The site on the adenylyl/guanylyl and SMODS C-terminal sensor domain-containing protein poses a mixed chemical problem. Hydrophobic side chains, exposed backbone, arginines and an acidic loop lie close together, and a single antibody Fv has to accommodate them all.

Target sequence: MAINWGPHFIVPSEVAKTFSGIVVLRENFDETLLRKELETLSLSGAILKVTNPWYYRRKNTDTWIKVGESEDREENFPVRWDTSTLENGLYEVLGRMHVLVKKGKEEKIIARQSIVEVTVKNAK

Starting Fv: VH: QVQLQQSGTELVMPGASVKMSCKASGYTFTSHRIHWVKQRPGQGLEWIGSISTSSGKTSHNEKFKGKATLTVDESSSTAYMQLSSLTSEDSAVYFCSRFAFIPFGMDYWGQGTSVTVSS VL: DIVLTQSPAILSVSPGERVSFSCRASQNVNVVLHWYQQRTNESPRLIIKYAILSVSGIPSRFSGSGSGTDFTLSINSVESEDIADYYCQQLQSKPYTFGGGTKLELK

Predicted structure:
Amino acid sequence: MAINWGPHFIVPSEVAKTFSGIVVLRENFDETLLRKELETLSLSGAILKVTNPWYYRRKNTDTWIKVGESEDREENFPVRWDTSTLENGLYEVLGRMHVLVKKGKEEKIIARQSIVEVTVKNAK
Amino acid sequence: QVQLQQSGTELVMPGASVKMSCKASGYTFTSHRIHWVKQRPGQGLEWIGSISTSSGKTSHNEKFKGKATLTVDESSSTAYMQLSSLTSEDSAVYFCSRFAFIPFGMDYWGQGTSVTVSS
Amino acid sequence: DIVLTQSPAILSVSPGERVSFSCRASQNVNVVLHWYQQRTNESPRLIIKYAILSVSGIPSRFSGSGSGTDFTLSINSVESEDIADYYCQQLQSKPYTFGGGTKLELK
């Protein structure tokens, strides 16, 4: 079983289901659990980079559209999602965390993702 | 239980500096940022800034850059704020608070430190 | 900066009355708005998170509504312990601004 170190969404699905205009997407991860998984993979070297690309799509469509990404862990990886031009309706939002780890001279990546359903409802 | 214990009342002269403390207990100090808020009588609340308790990195309201310096001492689980070049505008109660990523807000507050800048 | 305008500045009510506090944001903050209570000589306390969600340990008579730019805190039956100042705060963008507050008094 994979260790559940993240991403843990902060804003959209846990506390609000309807959005409009500019949405700030934020996420975090459990570094203790990440370190535990890295040990089981023999990847206990330095963490070089953590990035969080975000994607969205209209529900019942197949194509993910990239919103952006952030490396700013101190601010919980904020990414601005402008929904003002989107049709009102149901969307899926995908957040990923990519962790780059140094192992000797090599770099290795592990990643996790989460998907949540949200509603876009602009007044216009 | 989570507690933030702030240092006592400060009576200071204009132009001086003051350093106040915020000692955390009841949780892992490095798991949450510390935020600082100013409250002048009749003026409501102003966000000053925040500090990472694990890295010491700060984020400030532009209004308070140069006025407030935020630091932490991880070994004593204590956050500090120093106010420089004090004027009567700095007379206020200053709160520290713990910032939680869920719900993304200030969930526990210290009791406040009153600063009075004498005329 | 996002300006939060609270109205009225003072609410005077009798015990048992329903009361509502208004907070209007100068820009869309979606639901990233919290409400705090501050009793005399106390620190602020979080009472409503994300505009509408209850906080553990807060009486059920407190509720919140709204999204975007217009927000309301309500107390459905005011009690004497509710005498305090009430503040909204947005965390949509830095600086994390507060409203000017509304003072609740008993007649």

Numbering is sequential along each chain. Binder residues are labelled heavy or light, and the rest belong to the target. All structures and outcomes are computed, without experimental confirmation.

## Trial 1

The variant with heavy Met106Glu and light Tyr50Phe looks, in the prediction, like a better binder than the starting design. In CDR-L2, light Phe50 still rests against target Val11 and Val15, nonpolar neighbours that may have little use for a hydroxyl. Heavy position 106, in CDR-H3, makes no steady contact either way. Heavy Thr53 and Ser54 gain hydrogen bonds to target Glu74, while heavy Arg33 loses its salt bridge there. Neither substitution can take sole credit, and both enter the running best.

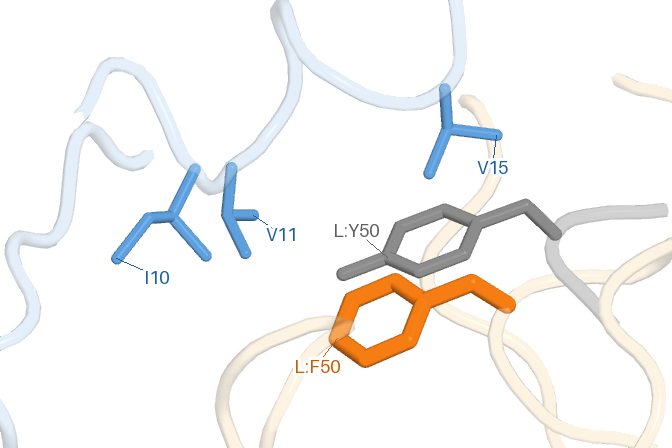
Light Tyr50Phe beside target Ile10, Val11 and Val15, with the old side chain gray, the new one orange and the target blue. The close-ups each come from a single predicted structure, whose polar contacts are dashed; a bond that most other predictions lack is treated as absent in the text.

## Trial 2

Heavy Thr30Ser and light Asn28Arg, placed in the running best, are predicted to be very unfavorable to binding. In CDR-L1, light Asn28 hydrogen-bonds to both the side chain and backbone of target Ser20. Arginine loses the backbone bond, perhaps because it is too long. Heavy position 30, in CDR-H1, only grazes Glu74 in either form. Both are dropped.

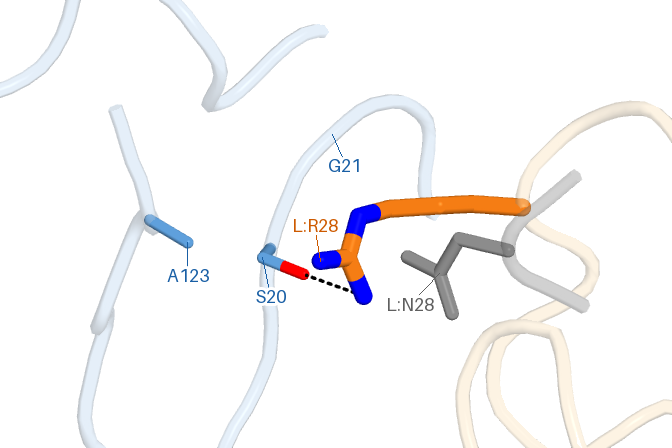
Light Asn28Arg near target Ser20 and Gly21.

## Trial 3

The variant with heavy Phe101Ile, light Phe50Tyr and light Lys94Ser is expected to show weaker binding than the running best. In CDR-L3, serine gives up the lysine's salt bridge to target Glu75, a plausible cost. Heavy position 101, in CDR-H3, moves from Arg26 to Glu75 and Asn76, and light Tyr50 keeps Val15 but loses Val11. None is kept.

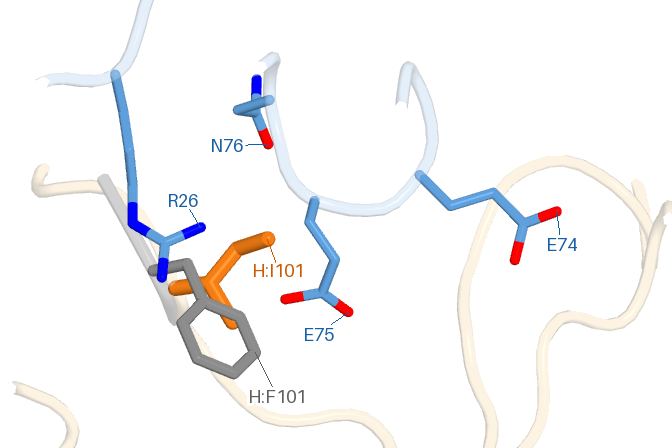
Heavy Phe101Ile among target Arg26, Glu74, Glu75 and Asn76.

## Trial 4

The model suggests that heavy Ser52Asp, Ile102Val and Pro103Arg leave affinity about where it was. In CDR-H2, heavy Asp52 replaces a hydrogen bond to target Glu74 with negative charge close to Asp72 and Glu74. In CDR-H3, heavy Arg103 trades nonpolar packing for a salt bridge to Glu14, which may compensate. Heavy Val102 retains Asn28 and Asn76, exchanging Ile10 and Arg26 for Val11. The running best stands.

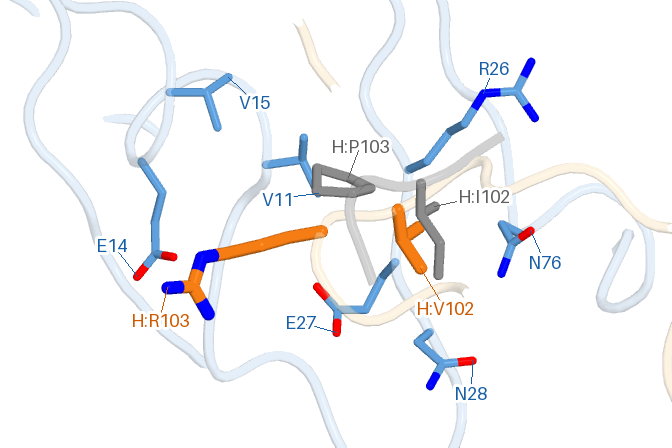
Heavy Ile102Val and Pro103Arg near target Val11, Glu14, Arg26 and Asn76.

## Trial 5

Heavy Ser50Val with light Leu53Asp is predicted to be highly detrimental to binding. In CDR-L2, the aspartate finds a hydrogen bond to target Ser13 but abandons the leucine's packing on Val15. Light Val31 and Phe50 also leave Val15, and light Lys94 loses its salt bridge. Charge probably suits this hydrophobic patch poorly. Heavy position 50, in CDR-H2, stays marginal to Glu75. Neither is retained.

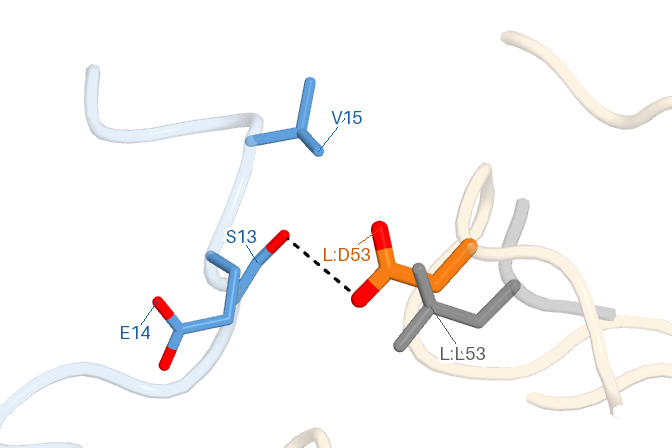
Light Leu53Asp beside target Ser13, Glu14 and Val15.

## Trial 6

Carrying heavy Ala100Pro and light Ile52Thr, the binder is expected to attach less firmly. In CDR-L2, the smaller, more polar threonine loses the isoleucine's contact with target Val15. Heavy position 100 has no steady contact, though proline could constrain CDR-H3. Both are set aside.

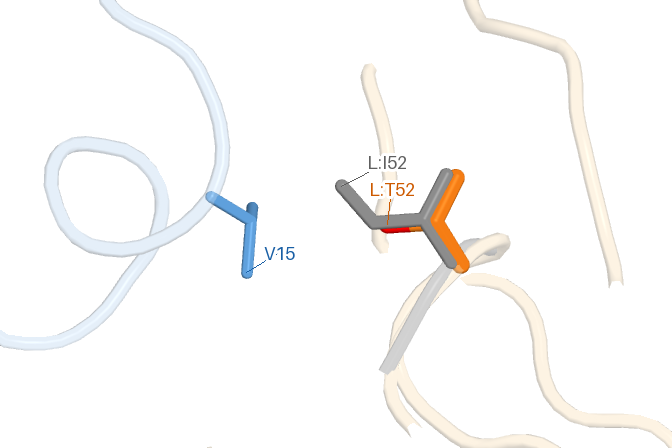
Light Ile52Thr next to target Val15.

## Trial 7

The variant with heavy Ile102Ser and light Pro95Leu is modelled as a worse binder than the running best. Heavy Ile102 lies against target Ile10, Arg26, Asn28 and Asn76, whereas serine offers only a hydrogen bond to Asn28, probably a poor exchange. Light position 95, in CDR-L3, stays clear of the target, but neighbouring light Lys94 loses its bridge to Glu75. The pair is discarded.

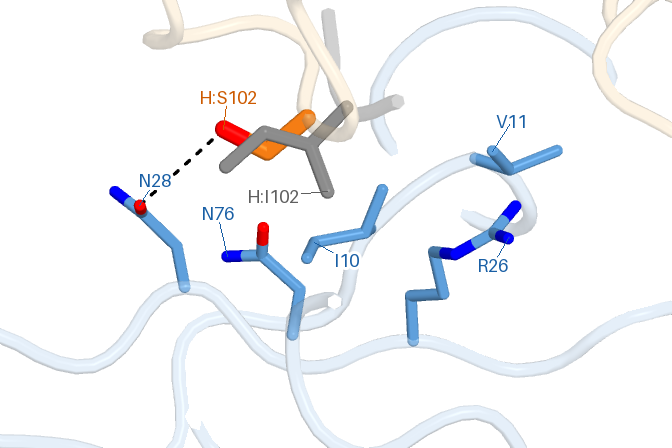
Heavy Ile102Ser among target Ile10, Arg26, Asn28 and Asn76.

## Trial 8

Heavy Ser54Ala and Ile102Phe together appear, in the model, strongly unfavorable to binding. The variant has no reliable predicted placement, so its contacts cannot explain the result. Alanine removes a CDR-H2 hydroxyl that bonds to target Glu74, and phenylalanine may be too bulky for the isoleucine's niche. Neither goes forward.

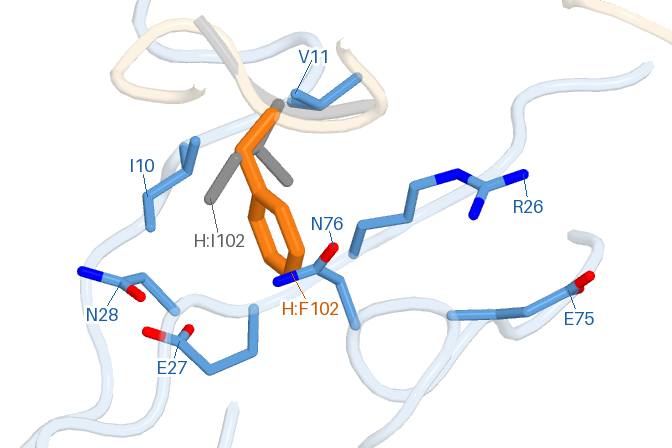
Heavy Ile102Phe, laid onto the earlier design's pose, near target Ile10, Arg26, Asn28 and Asn76.

## Trial 9

The variant with heavy Ser55Lys, heavy Gly105Gln and light Ile52Leu is expected to show stronger binding than the running best. In CDR-H3, glutamine adds a hydrogen bond to target Asn76 where glycine makes no steady contact. Light Leu52 preserves the packing on Val15. Heavy Lys55, in CDR-H2, only brushes Glu74, though its charge may suit that acidic loop. Heavy Phe104 gains Phe9, while heavy Ile102 and Pro103 leave Ile10. The contributions cannot be separated, and all three substitutions join the running best.

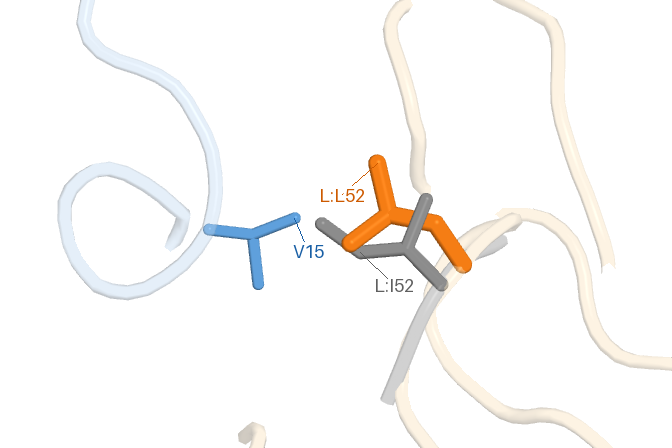
Light Ile52Leu next to target Val15.

## Trial 10

The model suggests that heavy Arg33Thr, light Asn30Ile and light Phe50Leu leave affinity roughly unchanged. In CDR-L1, isoleucine swaps hydrogen bonds with the backbone of target Ser20 and Ile22 for packing on Phe19 and Val23. In CDR-H1, threonine swaps a salt bridge to Glu75 for a hydrogen bond to Glu74. Light Leu50 still covers Val15. The replacements may balance the losses, and none is adopted.

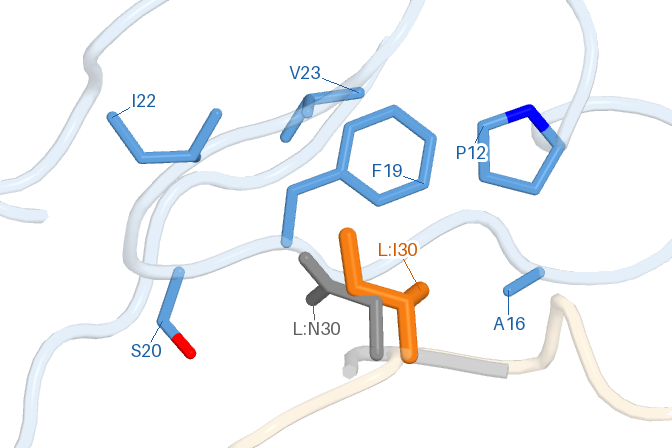
Light Asn30Ile near target Phe19, Ser20, Ile22 and Val23.

## Trial 11

Heavy Thr30Ile, heavy Phe104Met and light Gln92Trp are computed to be very detrimental to binding. In CDR-L3, tryptophan keeps the glutamine's bond to the backbone of target Ile22 and adds packing on Ile22 and Val23. However, light Asn30 loses its backbone bonds, possibly through crowding. In CDR-H3, heavy Met104 leaves Phe9 and Glu14 for Asn28, while heavy position 30 remains peripheral. All are rejected.

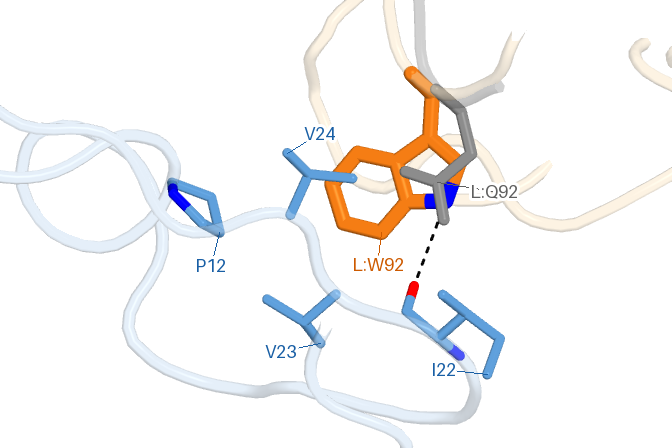
Light Gln92Trp beside target Ile22, Val23 and Val24.

## Trial 12

Carrying heavy Thr53His and light Asn30Ser, the binder is predicted to hold the target less firmly. Light Ser30 loses the asparagine's backbone bonds without supplying isoleucine's packing. In CDR-H2, heavy His53 bonds to target Glu74 only through its backbone, and heavy Ser54 lets go of that glutamate. Either loss could matter, and neither substitution stays.

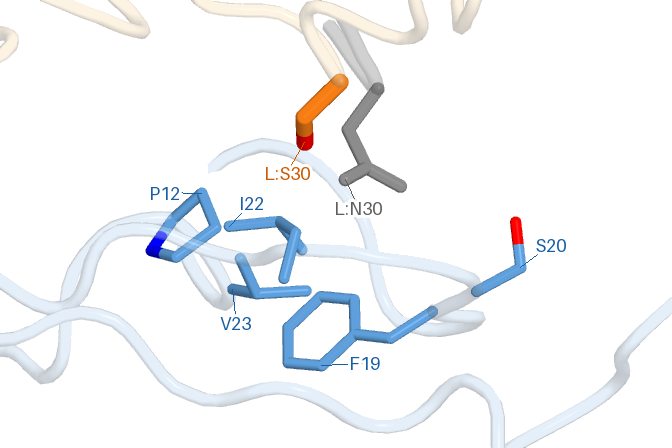
Light Asn30Ser near target Pro12, Ser20 and Ile22.

## Trial 13

The variant with heavy Ile102Lys, heavy Phe104Ile and light Gln92Glu is modelled as a much worse binder than the running best. No dependable pose emerges, so any explanation is tentative. Lysine would bring positive charge near target Phe9, Val11 and Arg26, isoleucine removes the ring beside Phe9, and glutamate lacks the amide that probably donates to Ile22's backbone. The running best is unchanged.

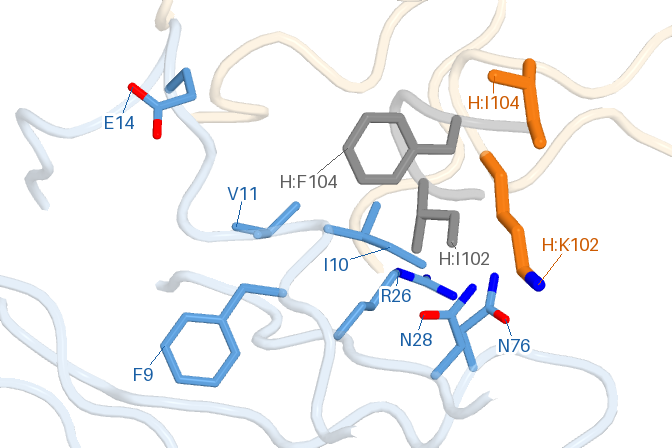
Heavy Ile102Lys and Phe104Ile with target Phe9, Val11, Glu14 and Arg26.

## Trial 14

Heavy Ser52Thr, heavy Ile102Val and light Asn30Asp are predicted to be sharply unfavorable to binding. Heavy Thr52 touches target Glu74 without the serine's hydrogen bond. Light Asp30 loses the bonds to Ser20 and Ile22, plausibly because it cannot donate to backbone carbonyls. Heavy Val102 keeps only Val11 and Asn76, but valine is tolerated in trial 4, which puts more suspicion on the other substitutions. None is carried forward.

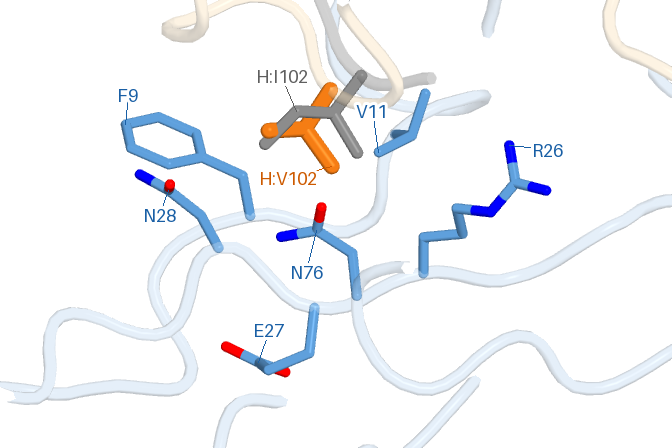
Heavy Ile102Val among target Phe9, Val11, Arg26, Asn28 and Asn76.

## Trial 15

The variant with heavy His35Arg and Thr53Leu is expected to bind more weakly than the running best. In CDR-H1, arginine turns a faint contact with target Glu75 into a salt bridge, and heavy Arg33 gains one to Glu74. Yet heavy Leu53 loses the threonine's hydrogen bonds to Glu74, and heavy Ser54 loses its backbone bond. Added charge pairing apparently does not offset this. Both are dropped.

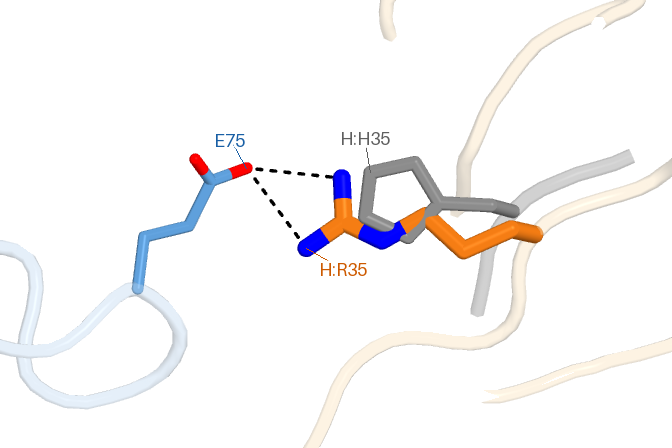
Heavy His35Arg beside target Glu75.

## Trial 16

The model suggests that heavy Ile102Pro, heavy Pro103Arg and light Leu91Ile leave affinity far lower than before. Heavy Pro102 retains only glancing contacts, and heavy Arg103 misses the Glu14 salt bridge of trial 4. Heavy Phe104 and Gln105 also lose their partners, suggesting that the moved proline reshapes CDR-H3. In CDR-L3, light Ile91 gains a backbone hydrogen bond to target Arg26. The set is discarded.

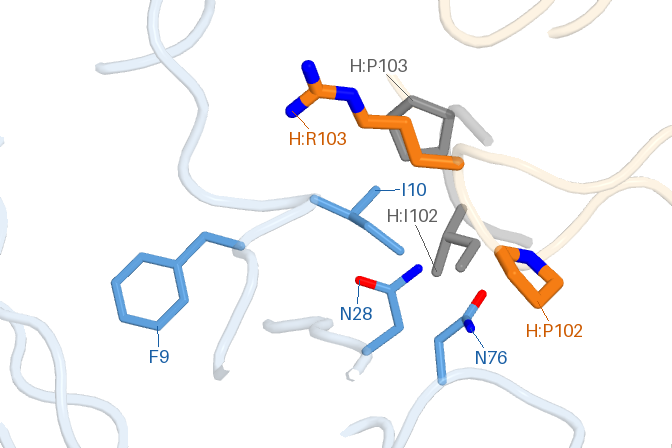
Heavy Ile102Pro and Pro103Arg near target Phe9, Ile10, Asn28 and Asn76, with the old binder laid onto the new pose.

## Trial 17

Heavy Phe101Leu, heavy Ile102Val and light Ser93Asp are predicted to be about neutral for binding. In CDR-L3, aspartate converts a slight contact with target Arg80 into a salt bridge. Heavy Leu101 keeps Arg26 and adds Glu75, while heavy Val102 loses Phe9 and Asn28. These changes may cancel, and the running best stands.

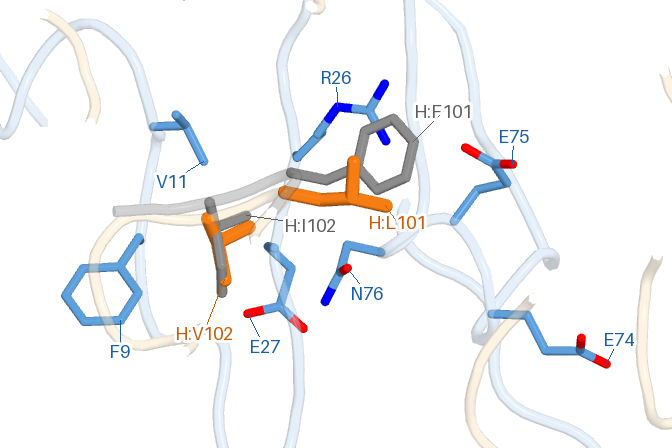
Heavy Ile102Val and Phe101Leu near target Val11, Arg26, Glu75 and Asn76.

## What the target wants

The best design comes from trial 9 and carries heavy Ser55Lys, Gly105Gln and Met106Glu with light Tyr50Phe and Ile52Leu. It is predicted to bind far better than the start, with moderate confidence in the modelled interface.

Final Fv: VH: QVQLQQSGTELVMPGASVKMSCKASGYTFTSHRIHWVKQRPGQGLEWIGSISTSKGKTSHNEKFKGKATLTVDESSSTAYMQLSSLTSEDSAVYFCSRFAFIPFQEDYWGQGTSVTVSS VL: DIVLTQSPAILSVSPGERVSFSCRASQNVNVVLHWYQQRTNESPRLIIKFALLSVSGIPSRFSGSGSGTDFTLSINSVESEDIADYYCQQLQSKPYTFGGGTKLELK

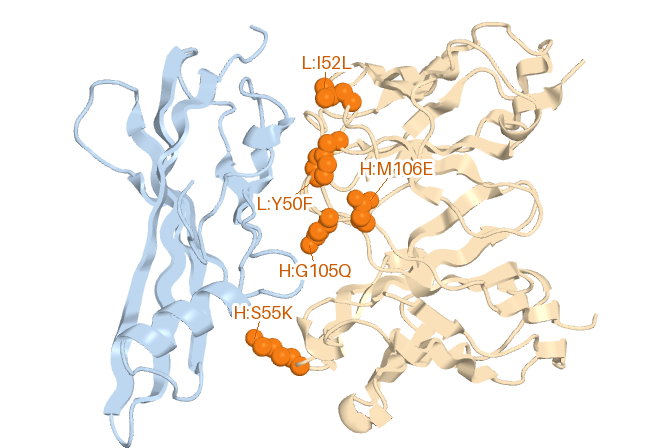
The final complex, with the target pale blue, the binder pale orange and side chains that differ from the start as orange spheres.

Every trial combines substitutions, so preferences at single positions are inferences. At the acidic loop, the predictions favor small hydroxyl side chains at heavy 52, 53 and 54 around target Glu74, and lysine at light 94 facing Glu75. Heavy Arg33 also pairs with Glu75 but seems replaceable.

In CDR-H3, they favor a branched aliphatic residue at heavy 102, phenylalanine at heavy 104 against target Phe9 and Glu14, and glutamine at heavy 105 reaching Asn76. On the light chain, they favor hydrophobic side chains at 50, 52 and 53 over target Val15, and amides at 28, 30 and 92 along the backbone of Ser20 and Ile22. Isoleucine packing may be an alternative at light 30.

The predictions argue against polar replacements at light 52 or 53, serine or aspartate at light 30, and serine, phenylalanine, lysine or proline at heavy 102. They also give little reason to trade established packing or hydrogen bonds for an extra salt bridge.